The target is a DUF192 domain-containing protein from Pseudomonadota, and the binder is a nanobody of 116 residues. Both are numbered sequentially along the chains shown.

Target sequence: MLSLRQAARRSILMAGMLLAAVPSYAADVTFEKAQLTIATTDGKMHTFTVELALDSNQRAQGLMFRREMPADHGMVFDFGQTRQVMMWMKNTFLSLDMLFVSKDGKVETIHENAVPHSESIIDSRVPVAYVVELNAGVAKTLSITPGARVVLPSQLPAAKPD

The site on the target mixes greasy and charged surface. M86, M87 and W88 form a hydrophobic stretch, with F79 and I121 also in the site. Around them lie the positive R59, R83 and K90, the negative E119 and D123, and the polar S56 and Q84. The binder meets this surface mainly through CDR2 and CDR3. The structures and the effects on binding described here all come from a prediction model, not from laboratory measurement, so whether any design really binds is unknown.

The first template is this nanobody: QVQLQESGGGLVQAGGSLRLSCAASGNIFIIAGMGWYRQAPGKEREFVAGIFGGSITYADSVKGRFTISRDNAKNTVYLQMNSLKPEDTAVYYCAAFGYDPGKHYWGQGTQVTVSS

In silico complex, binder last:
């Protein structure tokens, strides 16, 4: 006599589907690298390997979550055109120097030793086209001061008119 | 796009109080913080108070007199202004700061006038 036993061991894959288009946040962002040179007012040249923050997600992430960065590395934030910018150190473990750079590559102001994890706003106070972030103390050590000139990477897109 | 709507400005005697409100609408999930700036005639716009992330900051000139607060359910920030002085007379602008440091938004402003 037969007996049929149904072993119901199926994974019921409800294709519940889903497909919520979840926006990607910081963890999925990647950055192209380039070379950047800073000419100090005393005539010395310093070259850095920089990551490029070119779109809104890249600029929002910045250097967040990085535990270390080589002394000759940094990041360039490209805002597309000249504007006032407001930086912060949320989720940022590194201490940083921030260079606020005009469209023509002049360092206008510098905020040294930005505090890790701080949610305080660091306001450019003047319109700028770029921010260059370096390890804290690099500006002092290399005598990078307002009036220094940044040779921006050729990989940057053409700036929009002001 | 983010839109900011201020309300609550007006005329008040010195020593009096006002409460400003600013409601944010539109693409609000890109906003990392909100605050207040002010601009008196012939002067540059200056920071007054803000809530950025989880932190509150005040300009020195208003500490102890002004209080900023937030109602997250309404996407609204408030500025309670007490002990008002004639020097507080200005157009008060709501500002929103995006997670992208290049993105920030302004309201149209509300006039606050403090008479002697």
């Amino acid at each position: 006599m037969l007996s049929l036993r149904q072993a119901a061991r199926r994974s019921i894959l409800m294709a519940g589907m889903l497909l919520a288009a979840v926006p990607s946040y910081a963890a999925d962002v990647t950055f192209e690298k380039a070379q950047l040179t800073i000419a100090t007012t005393d005539g010395k040249m310093h070259t850095f390997t920089v990551e490029l923050a070119l779109d809104s997600n890249q600029r929002a992430q910045g250097l967040m979550f990085r535990r270390e960065m080589p002394a000759d590395h940094g990041m360039v934030f490209d805002f597309g055109q000249t504007r006032q910018v407001m930086m912060w150190m949320k989720n940022t473990f590194l201490s940083l120097d921030m260079l606020f750079v005009s469209k023509d590559g002049k360092v206008e102001t510098i905020h040294e030793n930005a505090v890790p994890h701080s949610e305080s706003i660091i306001d450019s106070r003047v319109p700028v086209a770029y921010v260059v972030e370096l390890n804290a103390g690099v500006a002092k050590t290399l005598s990078i001061t307002p009036g220094a000139r940044v040779v921006l990477p050729s990989q940057l897109p053409a700036a929009k008119p002001d | 796009q983010v839109q900011l709507q201020e309300s609550g400005g007006g005329l008040v005697q010195a020593g009096g109080s006002l409460r400003l409100s600013c409601a944010a609408s539109g693409n609000i999930f890109i906003i990392a913080g909100m605050g207040w700036y002010r601009q008196a005639p012939g002067k540059e716009r200056e920071f007054v108070a803000g809530i950025f992330g989880g932190s509150i900051t005040y300009a020195d000139s208003v500490k102890g007199r002004f209080t900023i607060s937030r109602d997250n359910a309404k996407n609204t920030v408030y500025l309670q202004m007490n002990s008002l002085k004639p020097e507080d007379t200005a157009v008060y602008y709501c500002a929103a700061f995006g997670y992208d440091p290049g993105k920030h938004y302004w309201g149209q402003g509300t006039q606050v006038t403090v008479s002697s």

What happens if the template takes G53D, G54K, Y99L and P101L together, two edits in CDR2 and two in CDR3?

Prediction: the design is far inferior by the score, and the template stays. In the template, G54 makes a backbone H-bond to the target's E119, Y99 packs on W88, and P101 sits against R59, F79 and M87 while its backbone pairs with that of M86. None of this survives in a confident complex. L99 gives up an aromatic ring facing W88, which may contribute, but four edits at once leave the cause open.

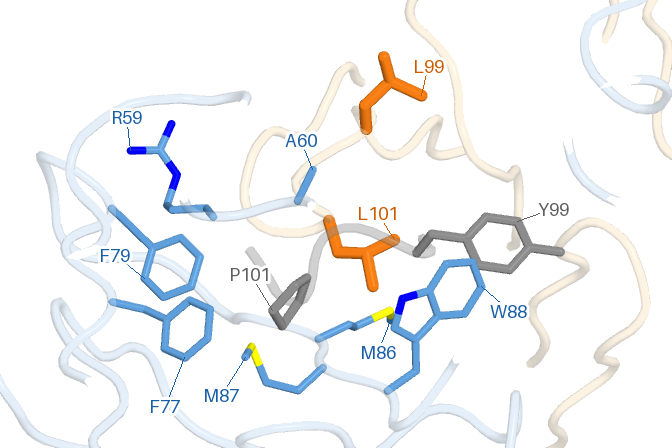
Edits P101L and Y99L near the target's R59, F79, M86, M87 and W88, with the old side chains gray, the new ones orange and the target's residues blue. Dashes in these pictures mark polar contacts in a single prediction; the description keeps to bonds found in a majority of the models.

Does a gentler set, G54S, S55N, F97M and D100E, suit the same template?

Prediction: the set is strongly deleterious, and the template is kept. S55 H-bonds to the target's E119, F97 packs on M86, and D100 reaches S56 and forms a salt bridge with R59. The model no longer places the edited binder confidently. Each replacement is fairly conservative, so the site seems sensitive to small changes, though the set cannot say which one matters.

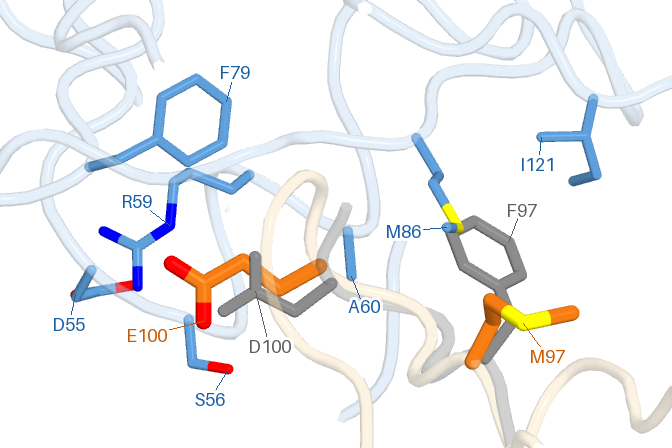
Edits D100E and F97M laid onto the earlier design's pose, near the target's S56, R59, F79, M86 and I121.

What does D100E do alone, keeping the negative charge but lengthening the side chain?

Prediction: this single edit is predicted to impair binding severely, so D100 remains. D100 packs on the target's S56 and R59, H-bonds to S56 and pairs its charge with R59. With E100 the confident complex is lost. Since the charge is unchanged, the likelier problem is the extra length.

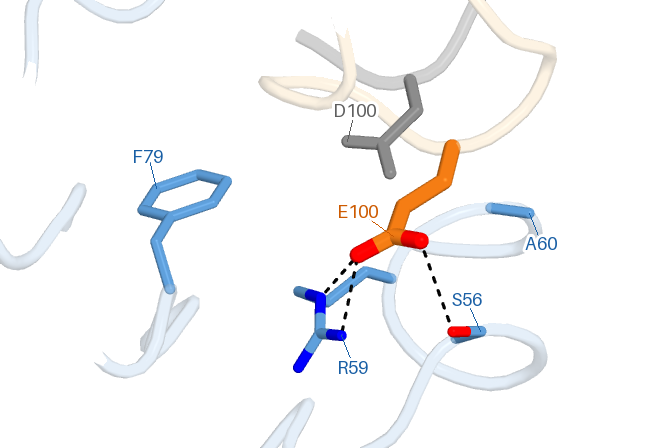
Edit D100E near the target's S56, R59, A60 and F79.

Can F52N, F97Y, D100I and P101D be accepted together?

Prediction: no; the design ranks far below the template, which is unchanged. F52 packs on the target's W88 and I121, F97 on M86, and P101 on R59, F79 and M87, while D100 holds S56 and R59. The edited binder has no reliable placement. N52 is polar where F52 meets greasy residues, and I100 cannot pair with R59's charge; either could hurt, but the edits are not separated.

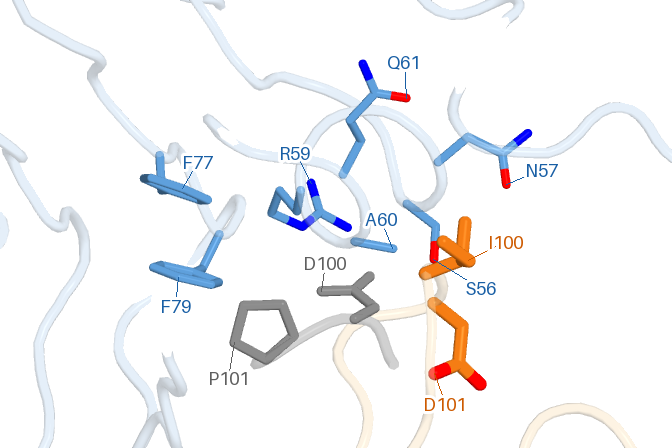
Edits D100I and P101D laid onto the earlier design's pose, near the target's S56, R59, A60 and F79.

Would a larger aromatic ring help at CDR3 position 97, with F97W as the only edit?

Prediction: F97W is inferior by the score, though not drastically, and F97 stays. F97 packs on the target's M86; W97 keeps that contact and adds I121. The contacts alone do not explain the loss. The bulk of W97 may carry a cost that they do not show.

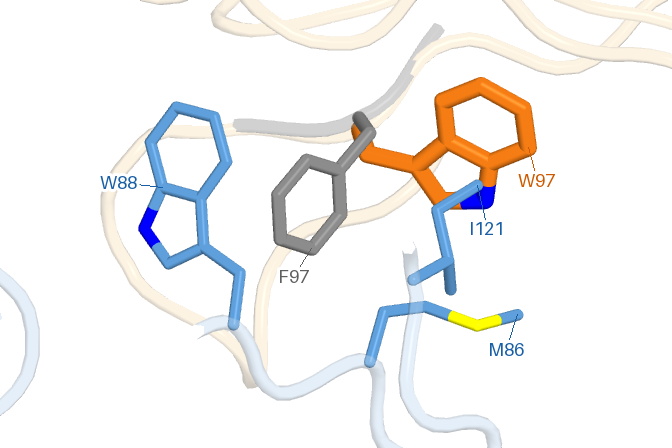
Edit F97W near the target's M86, W88 and I121.

What follows from trimming two side chains, S55G in CDR2 and K103T in CDR3?

Prediction: the pair is predicted to be deleterious, to a moderate degree, and is not carried forward. S55 H-bonds to and packs on the target's E119, whereas G55 makes only slight contact there. K103 lies loosely near S56, and T103 has no lasting contact. Losing the side chain at 55 is a plausible reason, but K103T may also contribute.

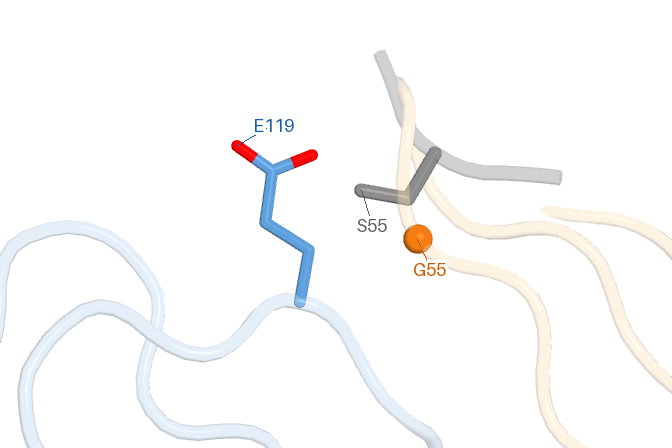
Edit S55G near the target's E119.

If D100 becomes Q, similar in shape to E but uncharged, is binding kept?

Prediction: D100Q is strongly deleterious, and the template keeps D100. The H-bond to the target's S56 and the salt bridge with R59 both disappear with the confident pose. Q100 is longer than D100 and has no charge to offer R59, so it may fail on both counts.

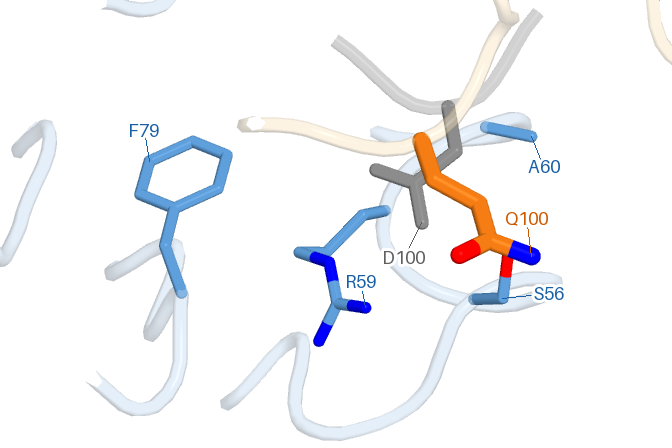
Edit D100Q laid onto the earlier design's pose, near the target's S56, R59, A60 and F79.

And if the side chain at 100 is made shorter instead, with D100S?

Prediction: binding is again predicted to be severely impaired, and D100 holds its place. S100 is small and polar, but it cannot form D100's salt bridge with the target's R59. In this template, that missing charge is a reasonable explanation for the lost pose.

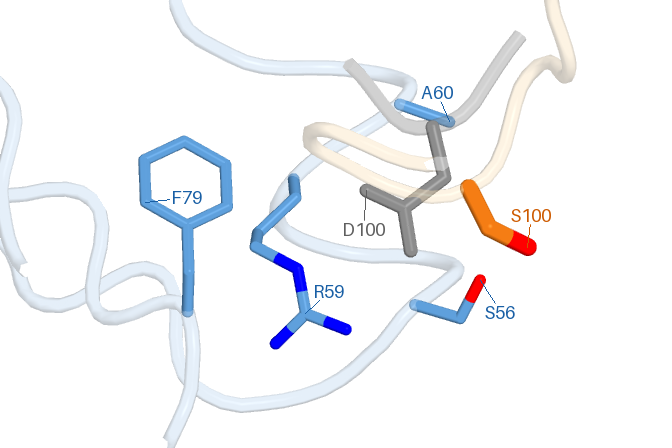
Edit D100S laid onto the earlier design's pose, near the target's S56, R59, A60 and F79.

What if CDR2 takes F52R and S55A, adding a positive charge and removing a hydroxyl?

Prediction: the pair is beneficial, and both edits enter the template. R52 still packs on the target's W88 and I121, as F52 does, and its side chain also H-bonds to the backbone of M86 and M87. A55 loses the H-bond to E119 but still packs on it. Elsewhere, the binder's Y37 gains packing on Q84 and M86 and an H-bond to D123. The long, polar-tipped R52 may combine greasy contact with H-bonding, although the pair does not isolate its effect.

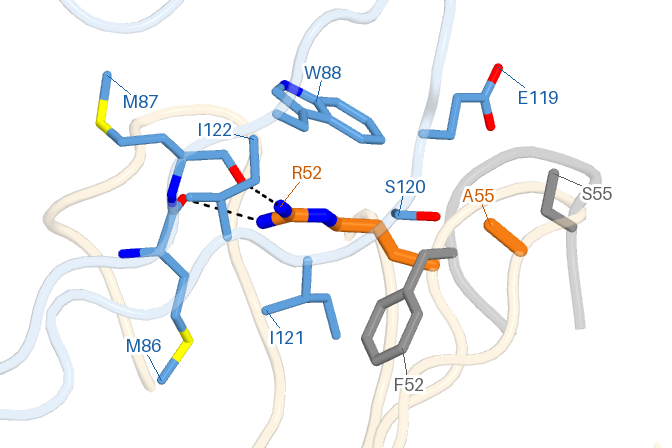
Edits F52R and S55A near the target's M86, M87, W88, E119 and I121.

Does the new template, with R52 and A55, tolerate the greasier T57I and K103F?

Prediction: it does not; the design is far inferior by the score, and neither edit is kept. T57 packs on the target's I121 and its side chain H-bonds to that residue's backbone. K103 has only a marginal contact with S56. No confident complex remains. I57 cannot make the side-chain H-bond, a likely cost, but K103F could also be responsible.

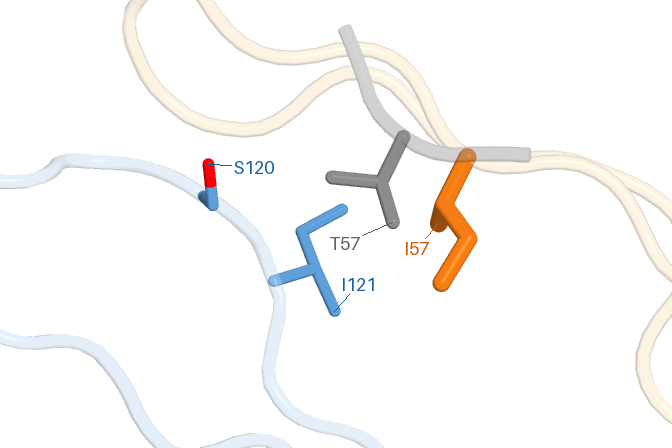
Edit T57I near the target's S120 and I121.

How does CDR3 fare with G98T, Y99D, K103D and H104N at once?

Prediction: the set is predicted to improve binding, and all four edits join the template. Y99's packing on the target's W88 gives way to a salt bridge between D99 and K90. N104 keeps the side-chain H-bond to Q84's backbone but loses H104's packing on M86. T98 only grazes W88, and D103 has no steady contact. R52 gains a salt bridge with E119, but it now lies near the like-charged K90 and loses its H-bond to M87's backbone and its packing on I121. A32 also loses W88. The new charge pairs may outweigh the lost packing, though no single edit can be credited.

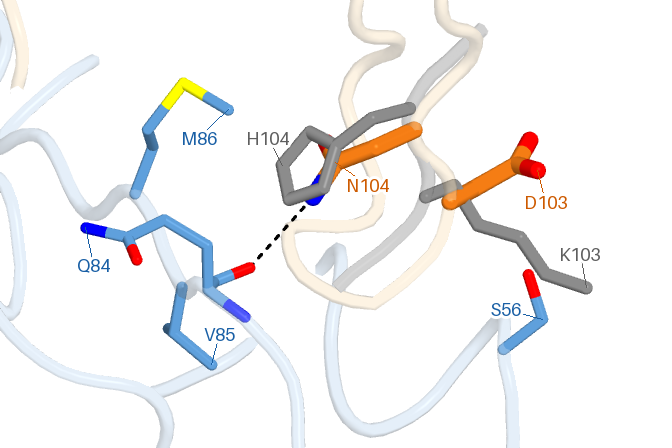
Edits H104N and K103D near the target's S56, Q84, V85 and M86.

Can this template accept A55K and P101D?

Prediction: the two edits are strongly deleterious together, so A55 and P101 stay. A55 packs on the target's E119, and P101 on R59, F79, M87 and W88. The edited design has no trustworthy pose. K55 could in principle attract E119, so charge at 55 offers no ready explanation; placing the charged D101 among greasy residues is a more plausible fault, though unproven.

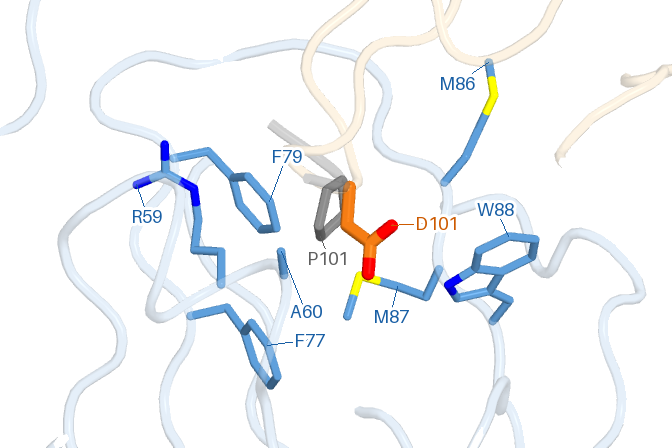
Edit P101D near the target's R59, F79, M86, M87 and W88.

What becomes of the template under A55E, D99L, D100T and N104L?

Prediction: it is far superior to the edited design, and none of the four is adopted. The template's D99 pairs with the target's K90, D100 with R59, and N104 H-bonds to Q84's backbone. All are lost along with the confident pose. L99 and T100 remove two negative charges facing positive residues, and E55 brings one toward E119; the combined charge mismatch may explain the result.

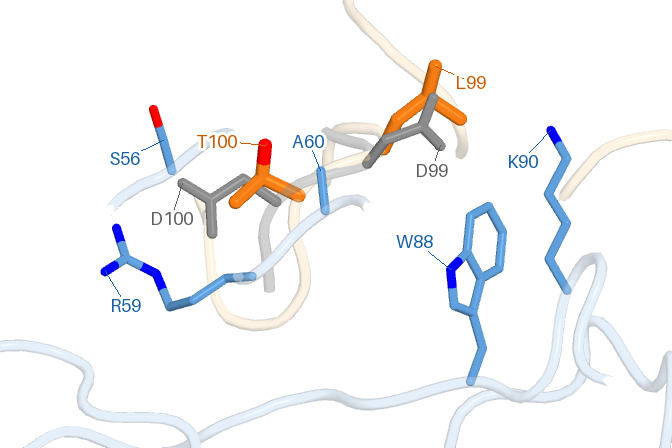
Edits D100T and D99L near the target's S56, R59, A60, W88 and K90.

Would G50S, R52E, D99G and D100E do better?

Prediction: they are severely deleterious, and the template stands. R52 packs on the target's W88 and forms a salt bridge with E119, while D99 pairs with K90 and D100 with R59. G50 makes only a faint contact with I121. The model finds no confident placement. E52 would set negative charge against E119, and G99 has no charge for K90, so lost charge pairing is a fair inference, with the shares unknown.

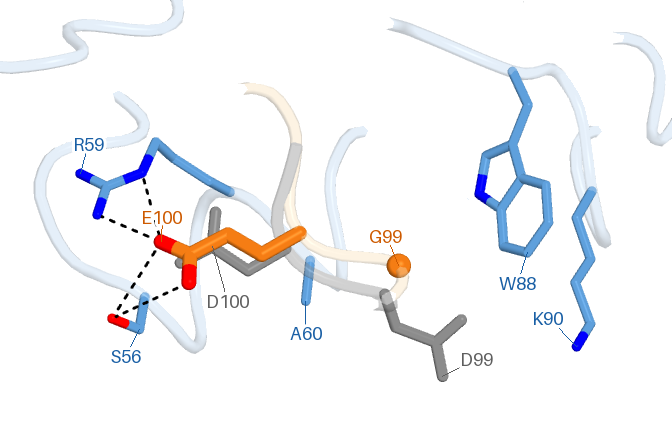
Edits D100E and D99G near the target's S56, R59, A60, W88 and K90.

D100S, already tried in the first template, returns here as a single edit. Does the changed background matter?

Prediction: it appears to, because D100S is now beneficial and S100 enters the template. D100's salt bridge with the target's R59 is gone, but S100 H-bonds to S56, including its backbone, and packs on S56 and A60. D103 gains an H-bond to S56, P101 a backbone H-bond to R59, and R52 packing on K90. In the resulting interface D103 also forms a salt bridge with R59, so it may supply the charge that D100 gave up.

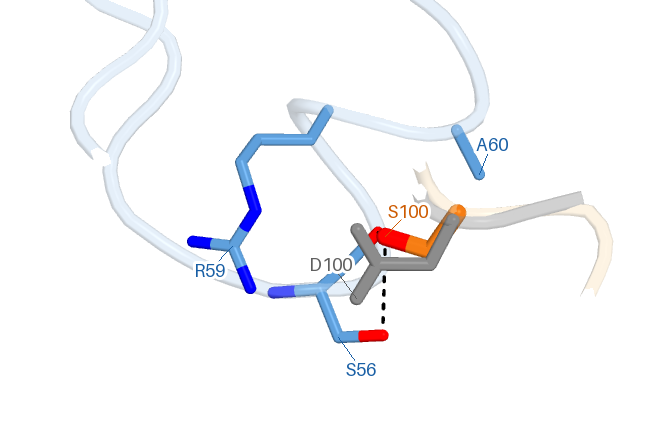
Edit D100S near the target's S56, R59 and A60.

The overall best design is this last template, predicted to be far superior to the starting nanobody: QVQLQESGGGLVQAGGSLRLSCAASGNIFIIAGMGWYRQAPGKEREFVAGIRGGAITYADSVKGRFTISRDNAKNTVYLQMNSLKPEDTAVYYCAAFTDSPGDNYWGQGTQVTVSS

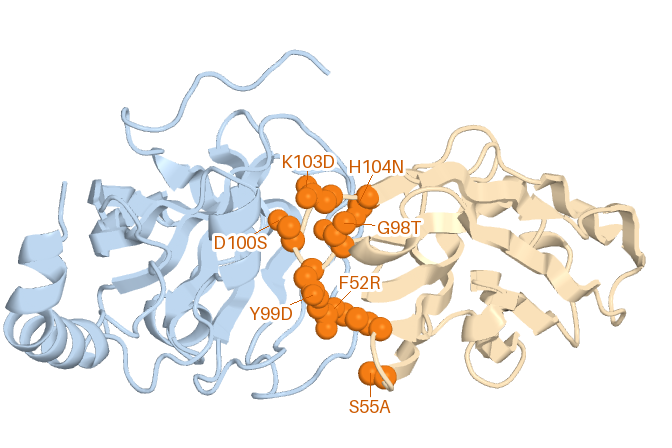
The whole complex, with the target pale blue, the binder pale orange, and the side chains that differ from the start shown as orange spheres.

Taken together, the predictions favor a binder that matches the target's charges while keeping its greasy center covered. Near S56 and R59, position 100 wants a short polar side chain: E and Q fail as single edits, while S fails in the first template and succeeds once the surrounding residues have changed. A negative residue at 103 probably helps S100 by meeting R59. At 99, D suits K90; L and G appear only in failed sets.

Around M86, W88 and I121, F97 is the safer choice, since W is predicted to be worse alone. P101 fits among R59, F79, M87 and W88, and both L and D there occur only in failed combinations. In CDR2, R52 can cover W88 and pair with E119, A55 packs on E119 without needing an H-bond, and T57 holds I121's backbone. At 104, N keeps the H-bond to Q84's backbone. The framework's Y37 and F47 also touch the site and are never edited, so their importance is untested.

What to avoid, then, is extra length at 100, negative charge facing E119, and loss of the polar group at 57. The first rests on single edits; the other two come from combined edits and remain tentative.